# Swapping side chains in a nanobody against a DUF190 protein

The target was a DUF190 domain-containing protein from Cyanophyceae.

Target sequence: MAAWKQLTIYIGKSDRWYGQPLYTALVGLARKRGIVGATVTQAITGFGKQTSCQTCELWELSSDIPIVVTMIDREDALDEILPYIKEMVRDGLVTLQNVEVMHHAPLPSGYRKFN

Starting nanobody, numbered sequentially: QVQLVESGGGLVQAGGSLRLSCAVSGRTSPSDLFGWFRQAPGKEREFVATIGELVDLILYADSVKGRFTISRDTAKNMVFLQMNSLKIEDTALYYCAVSRNPWGSNPRKPEDYDYWGQGTQVTVSS

Computed backbone of the complex, before any changes:
């Protein structure tokens, strides 16, 4: 019985992947690799990517808005993409936690009875 | 180390079609970005199209959108450019290129591509 996990990715709004926002690239990766869904959440405020300044201007220049990308799927599906996510997120945090899925109504393309 | 060899260029009448191929050899990564560029005599090298494998990143220059289609066959390690409804202004030397710096690269800028082929000539006649 495959466990369900929540993969959570903490990055900055200004992070880029070939000129596009990194959060857009991460959603694209998830969709291409068949992950059930991905949600991008923009924080009102936060900290964690910036350290002290030398650099006292960094807190004002580096007050990058935190972005959280959340993916929930079976462990084997998330394990398959995790290496690519780790490569793409060179400055950020990636966490994985157990979840219990209480309801998941949508069927894949087309109609399917149970499972 | 990557080597790129373009083929499929030639002479074609306006309104016609050509398919360019780029054979990719050597070490590649899913995070690589492949692009097509072109250079007409006396002009600077200009962006045509780009395709990424790891994510669905496909971009076209405005001048070719709707007429050209970039694609990749990962199993054969090939990149293609299908060129339809060709115009005289499409006449150029067409280059295949690859970028390997996702965080610092703009896919539309030729200077941000790390390896280049020698090019294949496309000539569109009236």
């Amino acid at each position: 019985m495959a466990a369900w996990k929540q993969l959570t990715i903490y990055i900055g709004k200004s992070d880029r992947w070939y000129g596009q926002p990194l959060y857009t690239a991460l959603v694209g990766l998830a969709r291409k690799r068949g992950i059930v869904g991905a949600t991008v959440t923009q924080a009102i405020t936060g900290f964690g990517k910036q350290t002290s300044c030398q650099t006292c201007e960094l807190w004002e220049l580096s007050s990058d808005i935190p972005i959280v990308v959340t993916m929930i799927d079976r462990e084997d599906a998330l394990d398959e993409i995790l290496p690519y996510i780790k490569e793409m997120v060179r400055d950020g945090l990636v966490t994985l936690q157990n979840v219990e899925v209480m309801h998941h109504a949508p069927l894949p393309s087309g109609y399917r009875k149970f499972n | 180390q990557v080597q790129l060899v373009e083929s499929g260029g030639g002479l074609v009448q306006a309104g016609g079609s050509l398919r360019l191929s780029c054979a990719v050899s050597g070490r590649t990564s899913p995070s690589d970005l492949f692009g097509w560029f072109r250079q007409a005599p006396g002009k600077e090298r200009e962006f045509v199209a780009t395709i990424g494998e790891l994510v669905d990143l496909i971009l076209y220059a405005d001048s070719v959108k709707g007429r050209f289609t970039i694609s990749r066959d990962t199993a054969k390690n090939m990149v293609f450019l299908q060129m339809n409804s060709l115009k005289i202004e499409d006449t150029a030397l067409y280059y295949c290129a690859v970028s390997r710096n996702p965080w610092g690269s703009n896919p539309r800028k030729p200077e941000d591509y790390d390896y280049w082929g020698q090019g294949t000539q496309v000539t569109v006649s009236s």

All structures and effects on binding were computed rather than measured.

## Step 1: S31Y+G52Y+E53R

With S31Y+G52Y+E53R, the nanobody was expected to be a much weaker binder, so the starting design remained the incumbent. Its S31 had rested against target W17 and hydrogen-bonded to target Y18 and E87. The variant could not be placed reliably, leaving the responsible swap unknown.

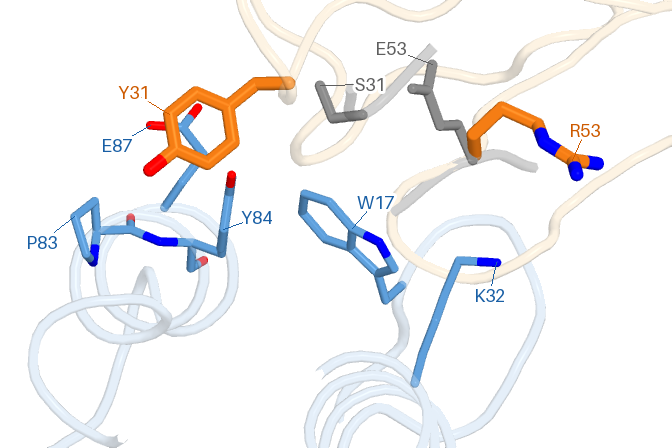
S31Y and E53R near target W17, K32 and E87, with old side chains gray, new ones orange and target residues blue. Only one of the repeated predictions is pictured each time, with dashes for its possible hydrogen bonds; some don't hold up in repeat predictions, and the text doesn't count them.

## Step 2: V55T

V55T was expected to give a stronger binder and was kept. Like valine, threonine packed against A25 and L29 in a target helix, but its backbone also hydrogen-bonded to target K32. That bond may have helped offset the loss of binder D56's salt bridge to the same lysine.

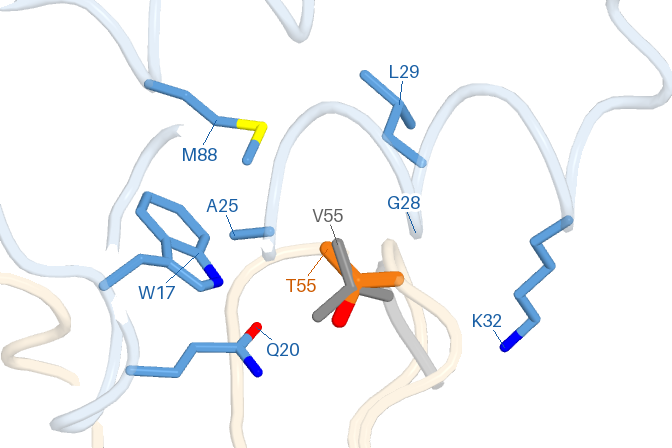
V55T beside target A25, L29 and K32.

## Step 3: S29R+L33K+S99L

S29R+L33K+S99L was expected to make a far weaker binder and was dropped. Binder S29 had no steady partner, whereas L33 and S99 both engaged target Y18. Disturbing that tyrosine's surroundings was a possible cause, though no dependable structure emerged.

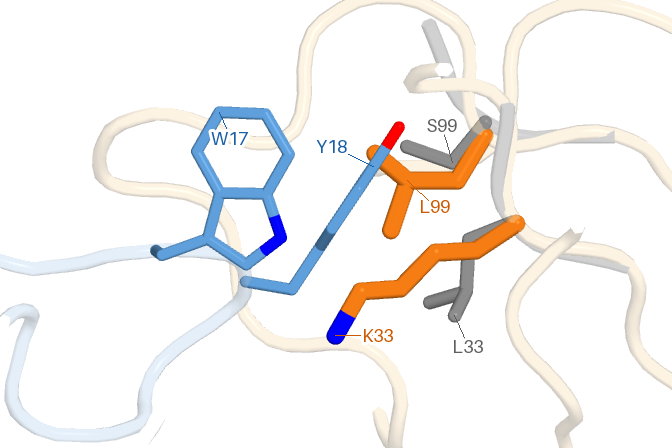
L33K and S99L near target W17 and Y18, overlaid on the incumbent's pose.

## Step 4: S99Y

The S99Y variant was expected to be a weaker binder, and serine stayed. Tyrosine retained the backbone hydrogen bond to target Y18 and added packing there. However, binder L54 lost target W17 and M88, and binder S105 lost Y18, suggesting that the ring unsettled other contacts.

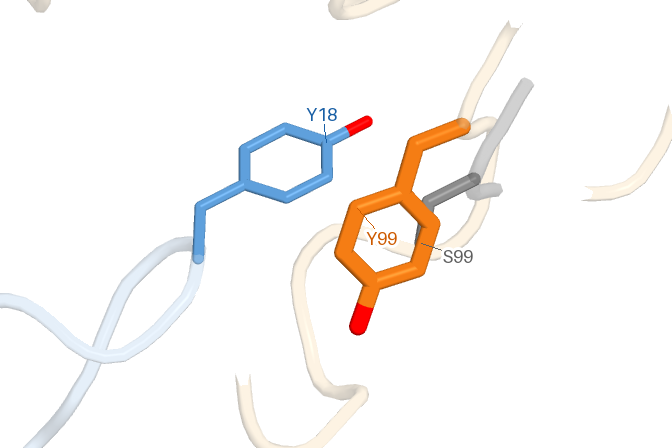
S99Y beside target Y18.

## Step 5: L33S+T55S+S105D

A much weaker binder was expected from L33S+T55S+S105D, so the incumbent stood. Binder L33 and S105 had packed against target Y18, and T55 against target A25 and L29. The new serines offered less nonpolar surface and aspartate added charge, but without a trustworthy pose the cause stayed unresolved.

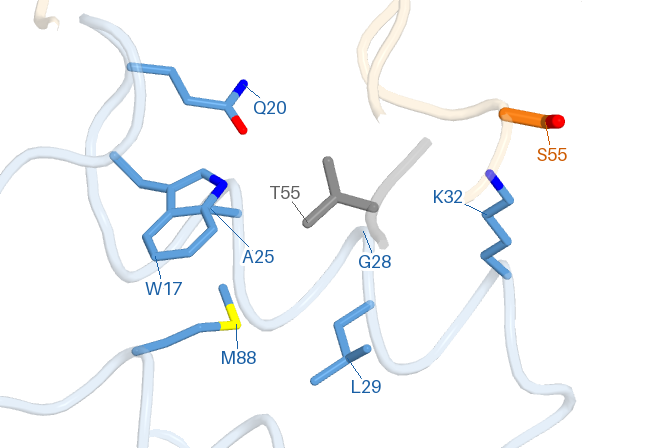
T55S near target A25, L29 and K32, superimposed on the incumbent's pose.

## Step 6: G52Q+E53D+P102R

G52Q+E53D+P102R was expected to be a stronger binder and became the incumbent. Where glycine had only grazed target K32, Q52 hydrogen-bonded to target W17 and K32 and lay against Y18. Binder D53 preserved the backbone bond to K32. R102 kept proline's contacts with target W17 and Y18, while its long, positive side chain formed a salt bridge with target E87. Either Q52 or R102 could have driven the gain.

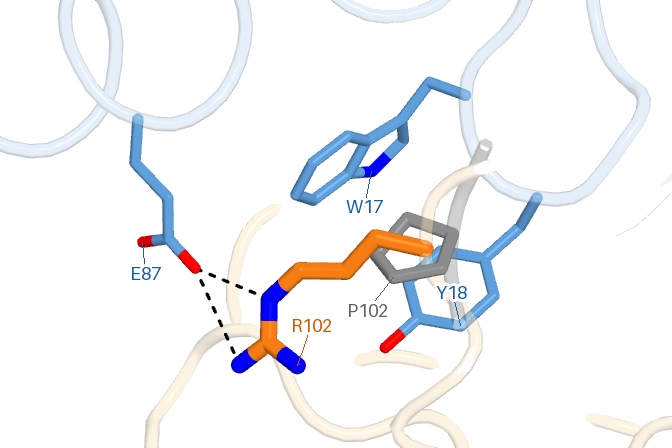
P102R with target W17, Y18 and E87.

## Step 7: L33Q+D53F+T55I

L33Q+D53F+T55I was expected to yield a much weaker binder and was discarded. Binder Q33 still touched target Y18. F53 and I55 packed against the target helix, but both positions lost their backbone bonds to target K32, as did binder Q52. Extra nonpolar contact apparently could not replace those bonds.

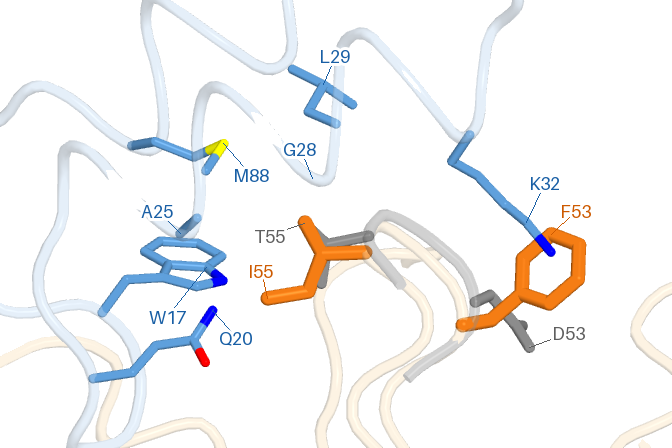
T55I and D53F near target A25, G28, L29 and K32.

## Step 8: D53W+D56Y+R102Y

The expectation for D53W+D56Y+R102Y was a far weaker binder, and the incumbent held. The swaps removed the charges behind two salt bridges, binder D56 to target R31 and binder R102 to target E87. This may have mattered, but the new rings' placement was uncertain.

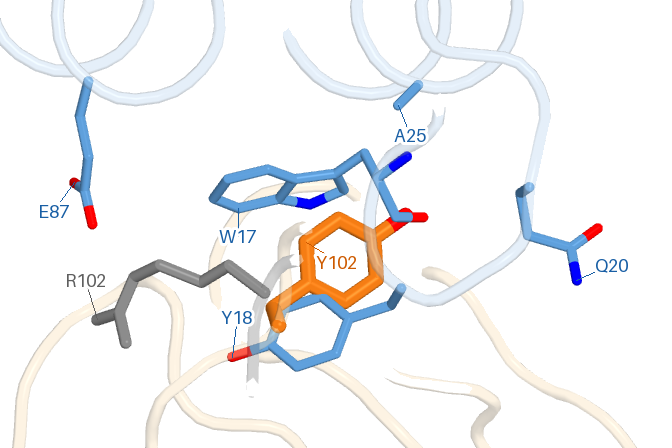
R102Y near target W17, Y18 and E87, laid over the incumbent's pose.

## Step 9: W103Y+N106S+P107N

W103Y+N106S+P107N was expected to produce a stronger binder, and all three swaps were carried forward. Binder W103 had leaned on target R90; tyrosine did too, adding contact with target W17 and a hydrogen bond to the E87 backbone. Binder N107 kept the packing on target Y18 and bonded to its backbone, which proline's side chain cannot do. S106 only brushed the target, so the new hydrogen bonds were likelier contributors.

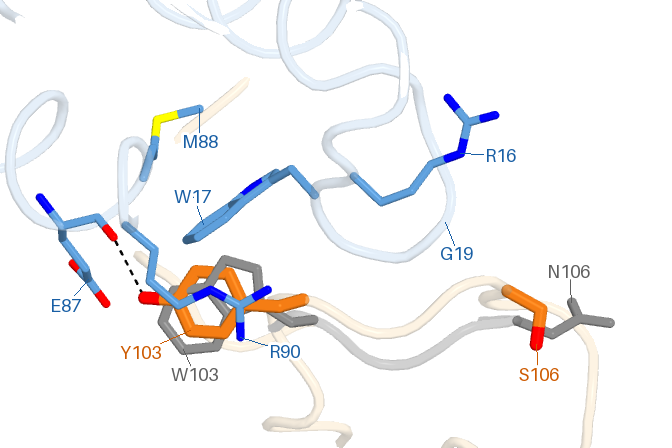
W103Y and N106S near target W17, G19, E87 and R90.

## Step 10: Q52Y

With Q52Y, a weaker binder was expected, and glutamine stayed. Tyrosine still hydrogen-bonded to target W17 and touched Y18. Its bulk may have displaced neighbors, since binder S31, D53 and L54 lost contacts with target W17, K32 and L29, respectively.

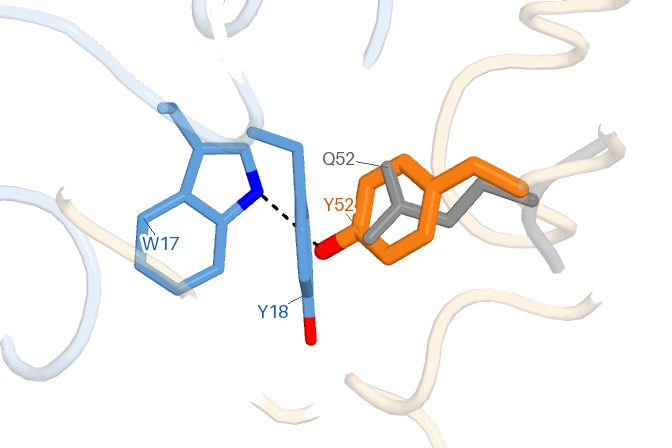
Q52Y beside target W17 and Y18.

## Step 11: T55F

T55F was expected to be a weaker binder and was set aside. Phenylalanine reached more of the target, including W17 and A25, but binder positions 53 and 55 lost their backbone bonds to target K32. Binder D56 also switched its salt bridge from target R31 to K32. As in step 7, broader packing seemed a poor trade.

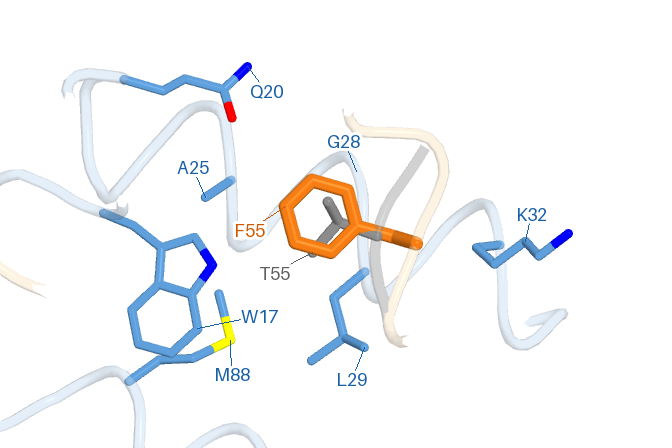
T55F among target W17, A25, G28, L29 and K32.

## Step 12: D32Y+T55V+R102P

D32Y+T55V+R102P was expected to give a much weaker binder and was rejected. Binder position 32 remained at the fringe of target Y18. The two reversions gave up the backbone bond to target K32 and the salt bridge to target E87, and binder G104 lost its bond to target G19. Together, these losses plausibly explained the drop.

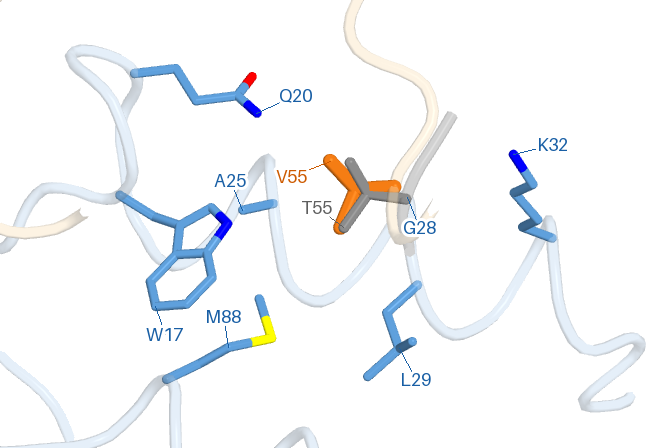
T55V beside target A25, G28, L29 and K32.

## Step 13: N101T

N101T was expected to bind about as well as the incumbent, which stayed. Both side chains scarcely reached target Y18, so there was probably little to gain or lose.

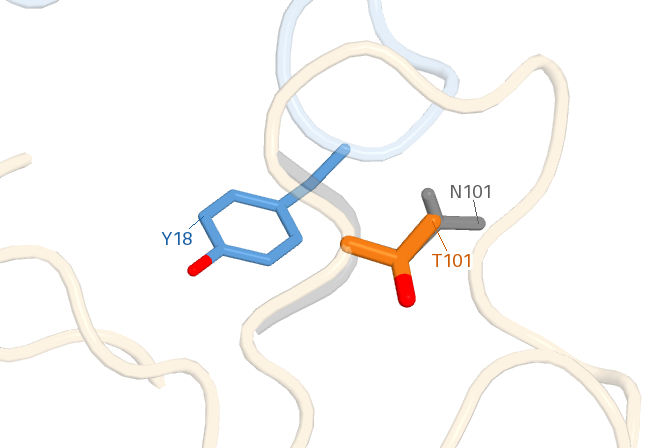
N101T near target Y18.

## Step 14: P30L+L33Y+Y103P

A far weaker binder was expected from P30L+L33Y+Y103P, and none of the swaps was kept. Binder P30 had contacted target Y84, L33 target Y18, and Y103 target W17, E87 and R90. Proline lacks tyrosine's aromatic ring and hydroxyl, but the modelled complex was too uncertain to assign blame.

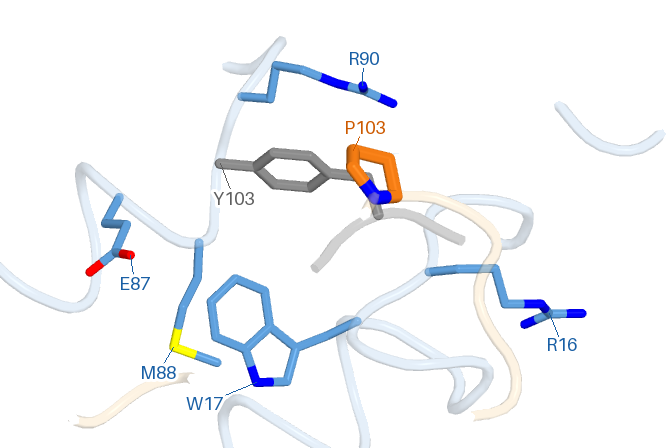
Y103P near target W17, E87 and R90, overlaid on the incumbent's pose.

## Step 15: L33A+R102P+N107P

L33A+R102P+N107P was expected to be a much weaker binder, leaving the incumbent in place. All three positions still packed against target Y18. The prolines, however, forfeited the salt bridge to target E87 and the side-chain bond to Y18's backbone, and binder G104 again lost its bond to target G19. Packing alone appeared insufficient.

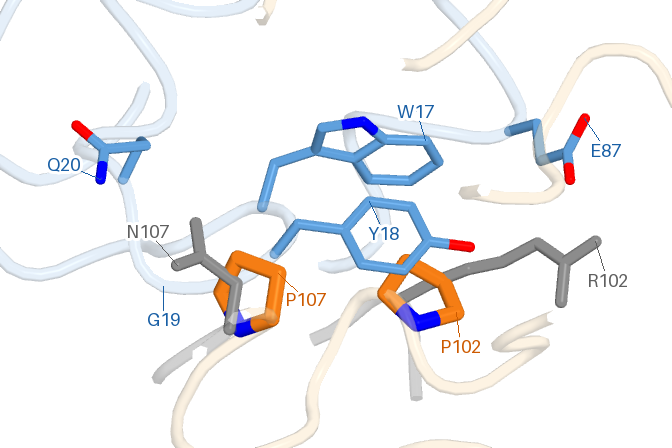
R102P and N107P with target W17, Y18, G19 and E87.

## Step 16: D32N

D32N was expected to make a weaker binder and was not adopted. Asparagine hydrogen-bonded to target Y18, which aspartate had hardly touched. Meanwhile binder P30 left target Y84, and binder S31 and Q52 lost their hydrogen bonds to target E87 and W17. These losses probably outweighed the new contacts.

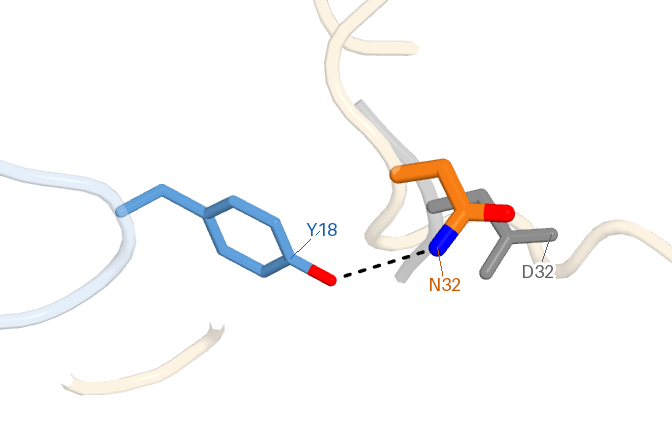
D32N beside target Y18.

## The resulting design

The best design came from step 9 and carried G52Q+E53D+V55T+P102R+W103Y+N106S+P107N. It was expected to be a much stronger binder than the starting nanobody, and its interface was modelled with confidence.

Final sequence: QVQLVESGGGLVQAGGSLRLSCAVSGRTSPSDLFGWFRQAPGKEREFVATIQDLTDLILYADSVKGRFTISRDTAKNMVFLQMNSLKIEDTALYYCAVSRNRYGSSNRKPEDYDYWGQGTQVTVSS

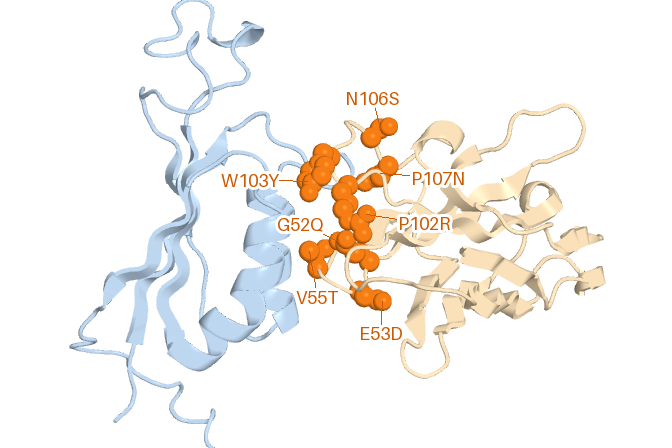
The final complex, with the target pale blue, the binder pale orange and the swapped side chains as orange spheres.

## What this target wanted from a binder

Around the target's W17–Y18–G19 loop and E87, the predictions favored side chains that combined packing with polar bonds: amides at binder positions 52 and 107, arginine at 102 and tyrosine at 103. These arrived in groups, so their individual shares remained uncertain. Binder S31, L33, S99 and G104 also held this loop, while P30 and L54 supplied nonpolar contact with target Y84.

Along the target's G28–K32 stretch of helix, the predictions favored a compact threonine at binder position 55, with backbone bonds from 53 and 55 to target K32 and an acidic D56 facing target R31.

They disfavored aromatic rings at binder positions 52, 55 and 99, and asparagine at 32. Every variant that replaced binder L33 or R102 was expected to be a much weaker binder, although each carried other swaps too. An added contact often came at the cost of existing ones, so each swap had to be judged across the whole interface.